# An antibody Fv against the transcriptional regulator ImmR

The Fv examined here covers a mostly helical surface of ImmR, a helix-turn-helix transcriptional regulator from Clostridia. Two acidic side chains lie in the middle of this surface, with tyrosines nearby and nonpolar patches on the flanking helices. All structures and binding outcomes described here are computed predictions, and none comes from an experiment.

Target sequence: MSVGDHIKNARKSVGMTQKELAEKCGAAEITIRQYESNKREPRNDQLMKIARILNVELYDLLGYTAPEQKEHVQKARSQVLQDRMAEREKKTVSLETQITRSQETVLQYMESLNGNGQAEAIRLVELLTKIPEYKKERK

Starting Fv: VH: QVQLQESGPGLVKPSETLSLTCTVSGFSVSGYANHWVRQAPGKGLEWLGVITTSGRLYYNTPFTSRLTISVDTSKNQFSLKLSSVTAADTAVYYCARSELGAFDHWGQGTLVTVSS VL: EIVLTQSPDFQSVTPKEKVTITCRASQSVDILLHWYQQKPDQSPKLLIKHATTLESGIPSRFSGSGSGTDFTLTINSLEAEDAATYYCQQGLTAPVTFGQGTKLEIK

The predicted pose of the binder on its target:
Amino acid sequence: MSVGDHIKNARKSVGMTQKELAEKCGAAEITIRQYESNKREPRNDQLMKIARILNVELYDLLGYTAPEQKEHVQKARSQVLQDRMAEREKKTVSLETQITRSQETVLQYMESLNGNGQAEAIRLVELLTKIPEYKKERK
Amino acid sequence: QVQLQESGPGLVKPSETLSLTCTVSGFSVSGYANHWVRQAPGKGLEWLGVITTSGRLYYNTPFTSRLTISVDTSKNQFSLKLSSVTAADTAVYYCARSELGAFDHWGQGTLVTVSS
Amino acid sequence: EIVLTQSPDFQSVTPKEKVTITCRASQSVDILLHWYQQKPDQSPKLLIKHATTLESGIPSRFSGSGSGTDFTLTINSLEAEDAATYYCQQGLTAPVTFGQGTKLEIK
């Protein structure tokens, strides 16, 4: 397997897109696509950056792999990869749950208001959206 | 608060299997590359093998036929089995984790003596 | 397999002096060369990672330099507690390899 194939496999093992990897590397998405298709070889400094971002050892990307030996090798690999994916998903769900709770709290406050109170709350939220410091950053 | 701790029998008979477990805390065993390293009395450090964050196993060449590294992510542990031991396998055995090749945390080490 | 050769094997030094330990790799390891301190009956402790980066909690009198095949660990003003064995280690390739060690004693 080539270095590009190892990058692709490592990226996929953590559920990361080519766009996400490119953004974290400070590279264009086309550059990552070229690495993975073996049309361009990454320099050592870029390969170290990719290894750090994907949280893999450099020799995992260079192709220094032991031969498949036994069922325990397959089991160990499956356990590690499943656990890494679960940890990433747990982190994502935690963030989404936190945002949802804030929104639910606001809805509970709205439900305690009469119609005039709700109209004023909407006005106050609208005013907050006009303050640049409180605006959501565009990706 | 990152900690690794070796456990297992300190005395093993020749020709039998040396079996050690490393219990890790403060990090997920799947989140770092985890290694076994040994040191014979009065000697230098000898790398045995690793299970990486990509789930791959690498063994040092002299040990490929005798060494098995395994992981139990539910217990946050990884293990060493070294078969057909001789007196030459007497050493302090360390587990250690690495990040991009550097061993930033080590267990305290456990002495394993191979003796009849 | 990448062989790491340290020099010297042994050095007896006076406190406050500058100490230099070298590590030469049989082929390039880029910056994936790391330094450890090991005191008797203790596990190794990471001092310098990736050739030059001081590990958190390590005194600033320790520094590392080099890339490729030639690396140096420097202790700028030796303290009595620095008496130990020092190892270099490469993490570029499997098998991972260590230097033979440098034992440092205080006069």

Numbering is sequential along each chain. Binder residues carry the prefix VH or VL, and residues without a prefix belong to the target.

In the starting model, CDR-H2 gathers around Asp60, CDR-H3 hydrogen-bonds to Glu57, and CDR-H1 reaches Asn55 and Asp83. The VL loops cover Met48 and Leu58. Each step modifies the parent, meaning the best design so far.

## 1. VH Thr53 and VH Leu57

Arginine in place of VH Thr53, together with phenylalanine in place of VH Leu57, gives a far poorer predicted binder. In the parent's CDR-H2, the threonine lies against Asn55 and Arg84 and hydrogen-bonds to both, while the leucine rests on Val73. The variant cannot be placed reliably on the target. Crowding by the larger side chains is plausible, but either could be responsible, and neither is kept.

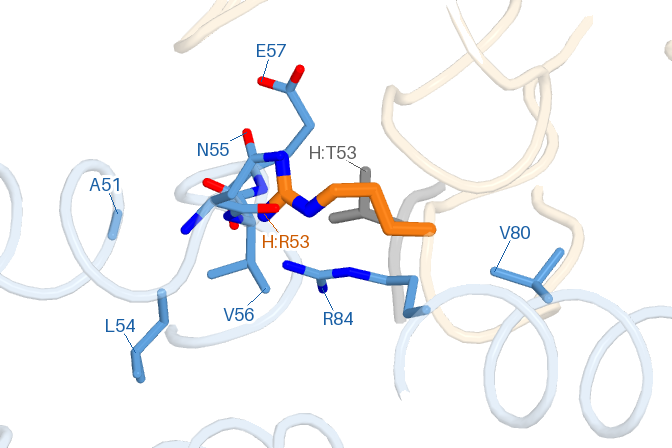
Arginine in place of VH Thr53, overlaid on the parent's pose near Asn55 and Arg84, with the old side chain gray, the new one orange and target residues blue. These views use one predicted model apiece and draw its polar contacts as dashes; the text follows the consensus of the predictions, so the two can differ.

## 2. VH Tyr58

With arginine in place of VH Tyr58, the modelled interaction gets much weaker. This CDR-H2 tyrosine fits against Tyr59, Asp60, Tyr64 and Thr65, forming hydrogen bonds to Asp60 and the Tyr64 backbone. Arginine could in principle pair with the aspartate, yet no dependable pose emerges. A flexible cation is probably a poor substitute for a flat ring bearing a hydroxyl, and the parent stands.

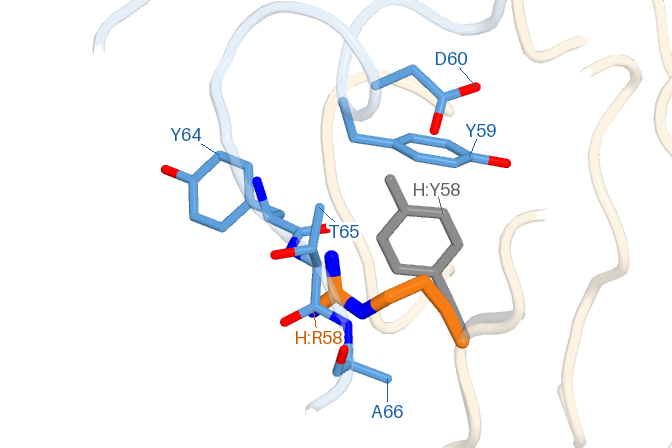
Arginine in place of VH Tyr58, superimposed on the parent's pose beside Tyr59, Asp60 and Tyr64.

## 3. VH Ile51 and VH Tyr58

Valine in place of VH Ile51, combined with aspartate in place of VH Tyr58, is computed to be strongly unfavorable. The parent's isoleucine, also in CDR-H2, contacts Ala76 and Val80. The variant's binding geometry is uncertain, but aspartate would remove the ring and bring a negative charge near Asp60. That is a likely cause, although the pair is tested, and dropped, together.

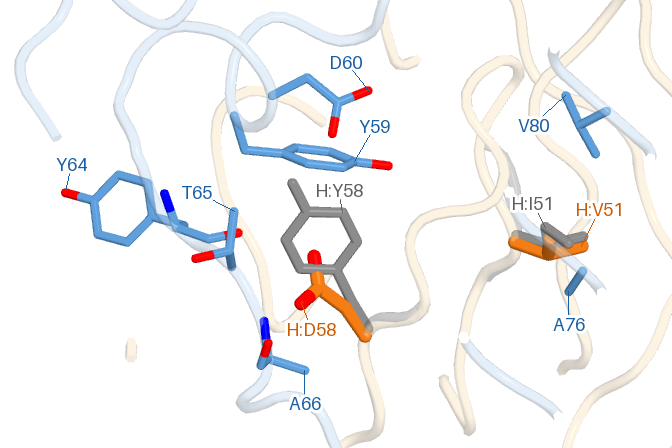
Valine in place of VH Ile51 and aspartate in place of VH Tyr58, laid onto the parent's pose near Ala76, Val80, Asp60 and Tyr64.

## 4. VH Ser54 and VH Leu57

Tryptophan in place of VH Ser54 and alanine in place of VH Leu57 weaken the modelled interaction greatly. The CDR-H2 serine hydrogen-bonds to Asp60 and, through its backbone, to Arg77. Without a trustworthy model of the variant, the explanation is tentative: the indole may be too large, or alanine too short to reach Val73. The parent is retained.

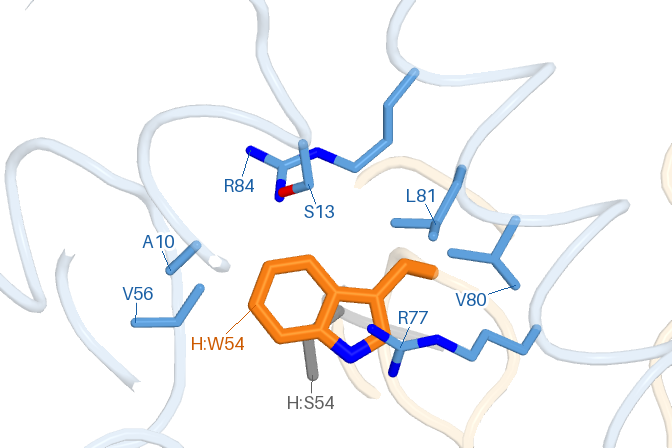
Tryptophan in place of VH Ser54, overlaid on the parent's pose among Ala10, Val56, Arg77 and Leu81.

## 5. VH Ser54

Leucine in place of VH Ser54 makes a far better predicted binder. The serine's hydrogen bonds give way to packing against Ala10, Val56 and Asp60. Elsewhere, the backbone of VH Leu100 gains a hydrogen bond to Glu57.

Covering nonpolar surface appears to be worth more here than the lost polar contacts, which water can also supply. The result also shows that the site accepts something larger than serine, whatever caused the loss in step 4. This variant becomes the parent.

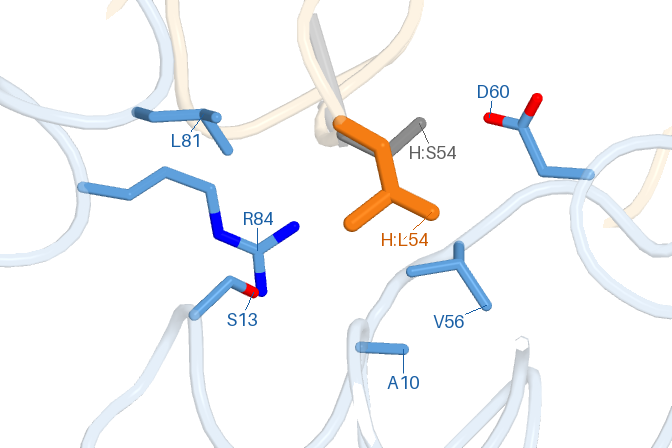
Leucine in place of VH Ser54, with Ala10, Val56 and Asp60.

## 6. VH Gly101

Asparagine in place of VH Gly101 is computed to be unfavorable. Both residues make the same backbone hydrogen bond from CDR-H3 to Glu57, so the contacts do not explain the difference. The loop may prefer the small size or conformational freedom of glycine, which stays.

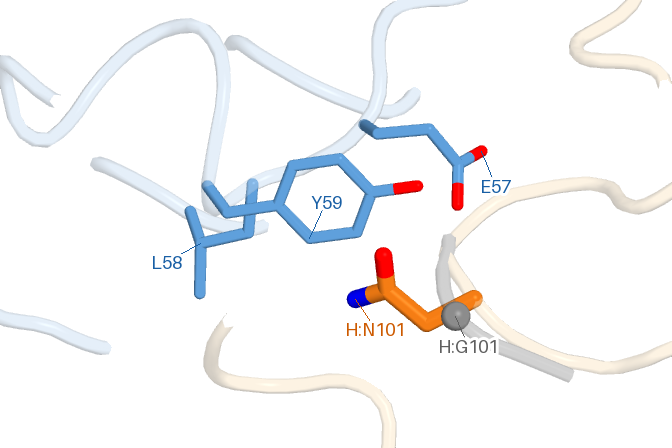
Asparagine in place of VH Gly101, beside Glu57, Leu58 and Tyr59.

## 7. VH Ile51 and VL Thr93

Valine in place of VH Ile51 and asparagine in place of VL Thr93 leave predicted binding essentially unchanged. The shorter valine only grazes Val80, and asparagine in CDR-L3 touches Tyr59 as lightly as threonine does. Framework residue VH Val71 picks up Val80, perhaps in compensation, while losing its contact with Ala76 and its hydrogen bond to Gln79. The pair is not adopted, but the tolerance of valine points toward aspartate as the problem in step 3.

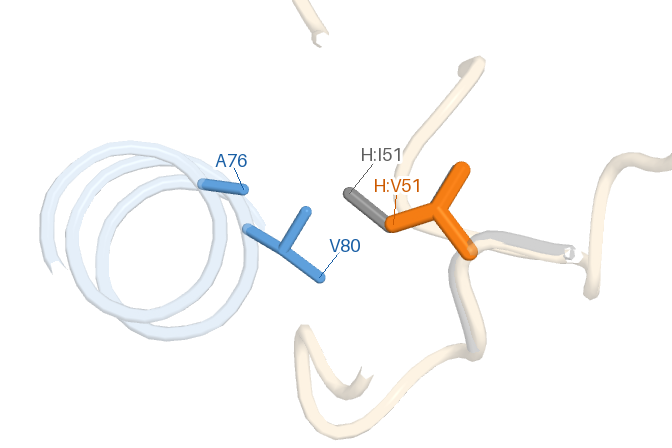
Valine in place of VH Ile51, near Ala76 and Val80.

## 8. VH Tyr58

Arginine in place of VH Tyr58, now in a parent carrying VH Leu54, yields a poorer predicted binder. This time a pose is available. Arginine lies against Tyr64, without the tyrosine's packing on Tyr59 and Asp60 or its hydrogen bond to Asp60. No salt bridge takes their place: a nearby opposite charge does not guarantee pairing. The tyrosine remains.

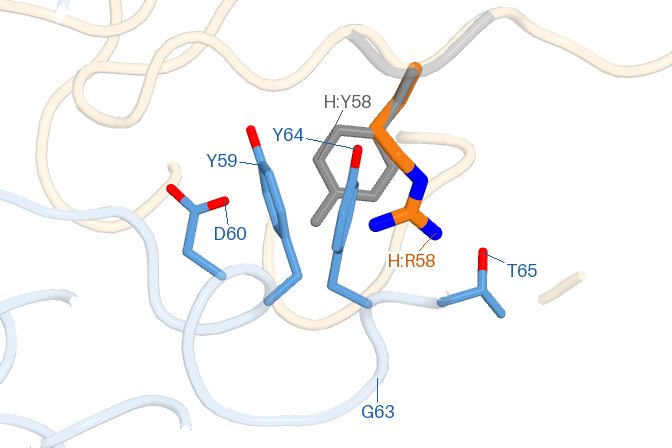
Arginine in place of VH Tyr58, with Tyr59, Asp60 and Tyr64.

## 9. VL Thr53 and VL Leu92

With glutamate in place of VL Thr53 and phenylalanine in place of VL Leu92, the modelled interaction gets stronger. In CDR-L3, leucine only brushes Leu58, Tyr59 and Leu62, whereas phenylalanine settles against Leu58. In CDR-L2, threonine has no persistent target contact, and glutamate just reaches Arg52. Elsewhere, VH Leu57 and VH Tyr59 gain packing against Pro67, as does VL Asp30 against Met48.

Fuller nonpolar contact and charge attraction may both help, but their shares cannot be separated. Both replacements pass into the new parent.

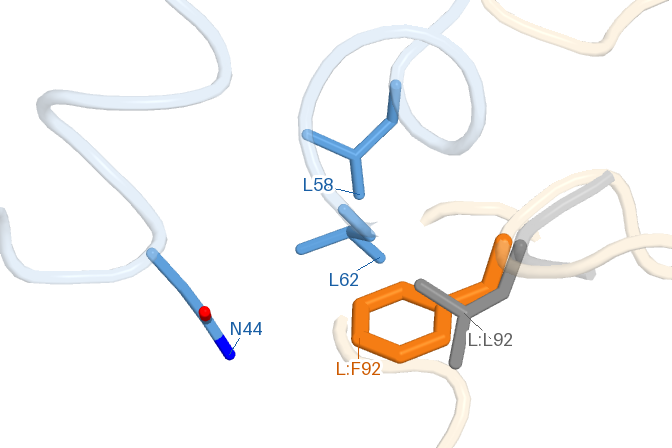
Phenylalanine in place of VL Leu92, near Asn44, Leu58 and Leu62.

## 10. VH Gly31

Histidine in place of VH Gly31 is computed to be roughly neutral. This CDR-H1 position hydrogen-bonds to Asn55 through its backbone in both models. The imidazole adds no contact, which may be why it matters so little, and the parent keeps glycine.

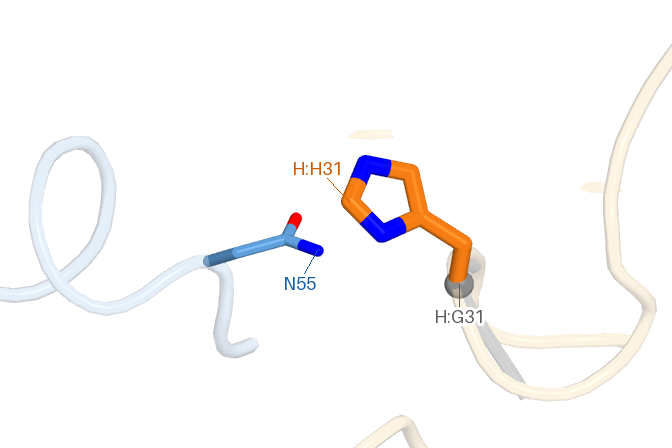
Histidine in place of VH Gly31, next to Asn55.

## 11. VH His35 and VL Ile31

Isoleucine in place of VH His35, with tyrosine in place of VL Ile31, weakens the modelled interaction. The first removes a slight CDR-H1 contact with Tyr59, while the second preserves CDR-L1 packing against Met48. VH Ser28 and VH Thr53 gain contacts with Glu87 and Arg84, respectively, but VH Arg56 loses Tyr64, and VH Leu57 loses both Tyr64 and Pro67. These losses in CDR-H2 may outweigh the gains. Neither replacement is carried forward.

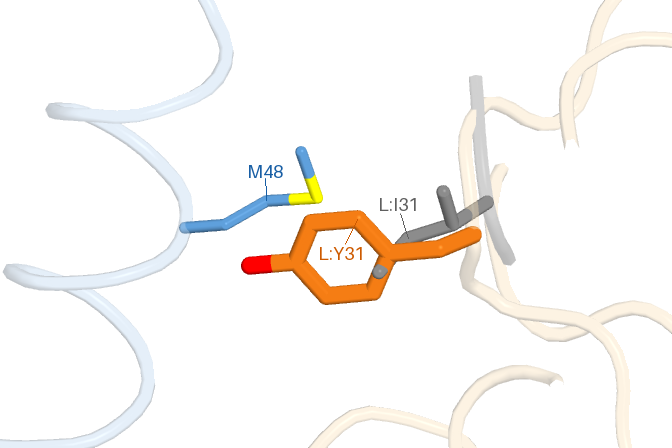
Tyrosine in place of VL Ile31, beside Met48.

## 12. VH Leu57 and VL Asp30

Tyrosine in place of VH Leu57 and isoleucine in place of VL Asp30 produce a poorer predicted binder. Tyrosine keeps Val73 and reaches Ala76, but gives up Pro67 and the backbone hydrogen bond to Tyr64. In CDR-L1, isoleucine rests on Asn44 and Met48, but its side chain cannot reproduce the aspartate's hydrogen bond to Asn44. Among other shifts, VH Tyr58 loses its hydrogen bond to the backbone of target Tyr59. Either replacement could account for the decline, and both are set aside.

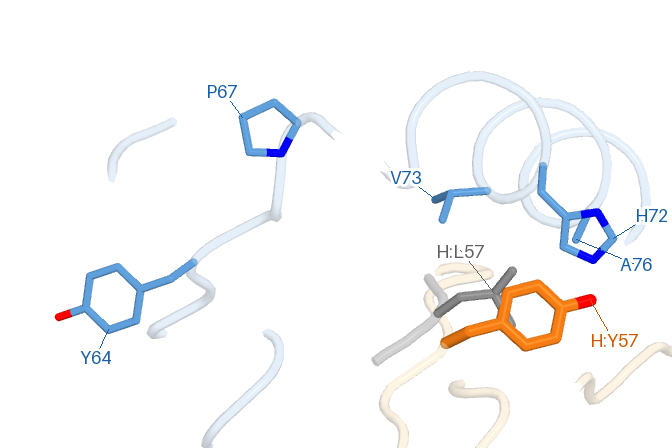
Tyrosine in place of VH Leu57, among Tyr64, Pro67, Val73 and Ala76.

## 13. VH Tyr58

Isoleucine in place of VH Tyr58 is computed to be unfavorable. It still contacts Tyr59 and Tyr64, but no longer engages Asp60 or hydrogen-bonds to the Tyr59 backbone. Neighboring VH Arg56 and VH Leu57 also lose contacts with the loop bearing Tyr64 and Pro67. Nonpolar bulk alone seems insufficient here, and the parent is unchanged.

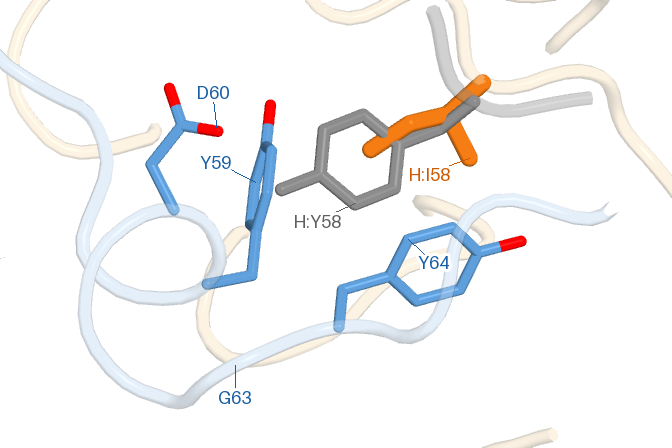
Isoleucine in place of VH Tyr58, with Tyr59, Asp60 and Tyr64.

## 14. VH Leu100 and VL Asp30

With phenylalanine in place of VH Leu100 and serine in place of VL Asp30, the modelled interaction gets weaker. The ring extends CDR-H3 packing from Arg52 to Met48 and Ala51, but the backbone hydrogen bond to Glu57 disappears. Serine keeps Met48 without bonding to Asn44, and CDR-H2 loses contacts with Tyr64 and Pro67. The added packing apparently fails to repay these combined losses, and the pair is discarded.

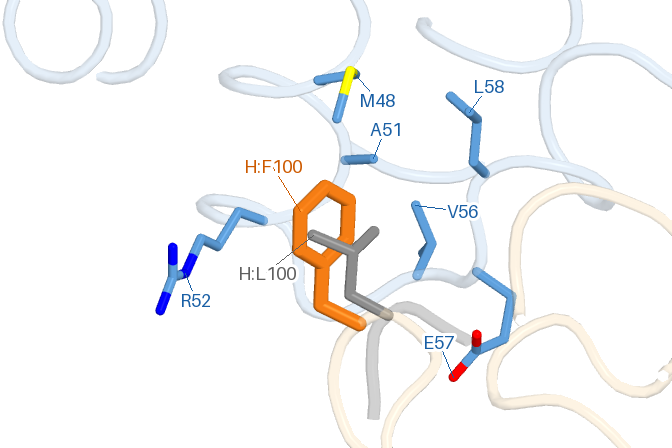
Phenylalanine in place of VH Leu100, near Met48, Ala51, Arg52 and Glu57.

## What the target favors

The best design is the parent formed in step 9, carrying VH Leu54, VL Glu53 and VL Phe92. It is a far better predicted binder than the starting Fv.

Final Fv: VH: QVQLQESGPGLVKPSETLSLTCTVSGFSVSGYANHWVRQAPGKGLEWLGVITTLGRLYYNTPFTSRLTISVDTSKNQFSLKLSSVTAADTAVYYCARSELGAFDHWGQGTLVTVSS VL: EIVLTQSPDFQSVTPKEKVTITCRASQSVDILLHWYQQKPDQSPKLLIKHATELESGIPSRFSGSGSGTDFTLTINSLEAEDAATYYCQQGFTAPVTFGQGTKLEIK

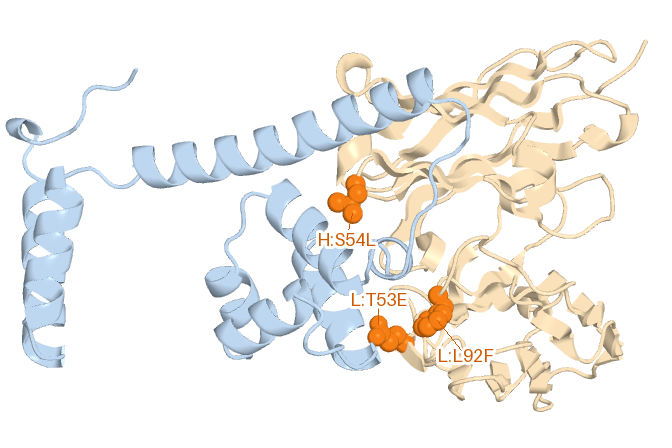
The final complex, with the target pale blue, the binder pale orange and side chains that differ from the start as orange spheres.

The predictions favor a polar center bordered by nonpolar packing. Asp60 takes hydrogen bonds from VH Thr52 and VH Tyr58 and a salt bridge from VH Arg56. Glu57 is held by VH Ser98 and the backbones of VH Leu100 and VH Gly101.

Single replacements give the firmest guidance. VH position 54 favors leucine, an aliphatic side chain that reaches Ala10 and Val56. VH position 58 favors tyrosine, which supplies both a ring and a hydroxyl, over arginine or isoleucine. VH position 101 favors glycine over asparagine.

Evidence from pairs is less specific. It supports an aromatic VL Phe92 against Leu58 together with an acidic VL Glu53 near Arg52, and suggests retaining VH Thr53, VH Leu57, VH Leu100 and VL Asp30. The predictions argue against charge at VH position 58, and against added bulk that comes at the expense of hydrogen bonds to Glu57 and Asn44 or of CDR-H2 contact with Tyr64 and Pro67.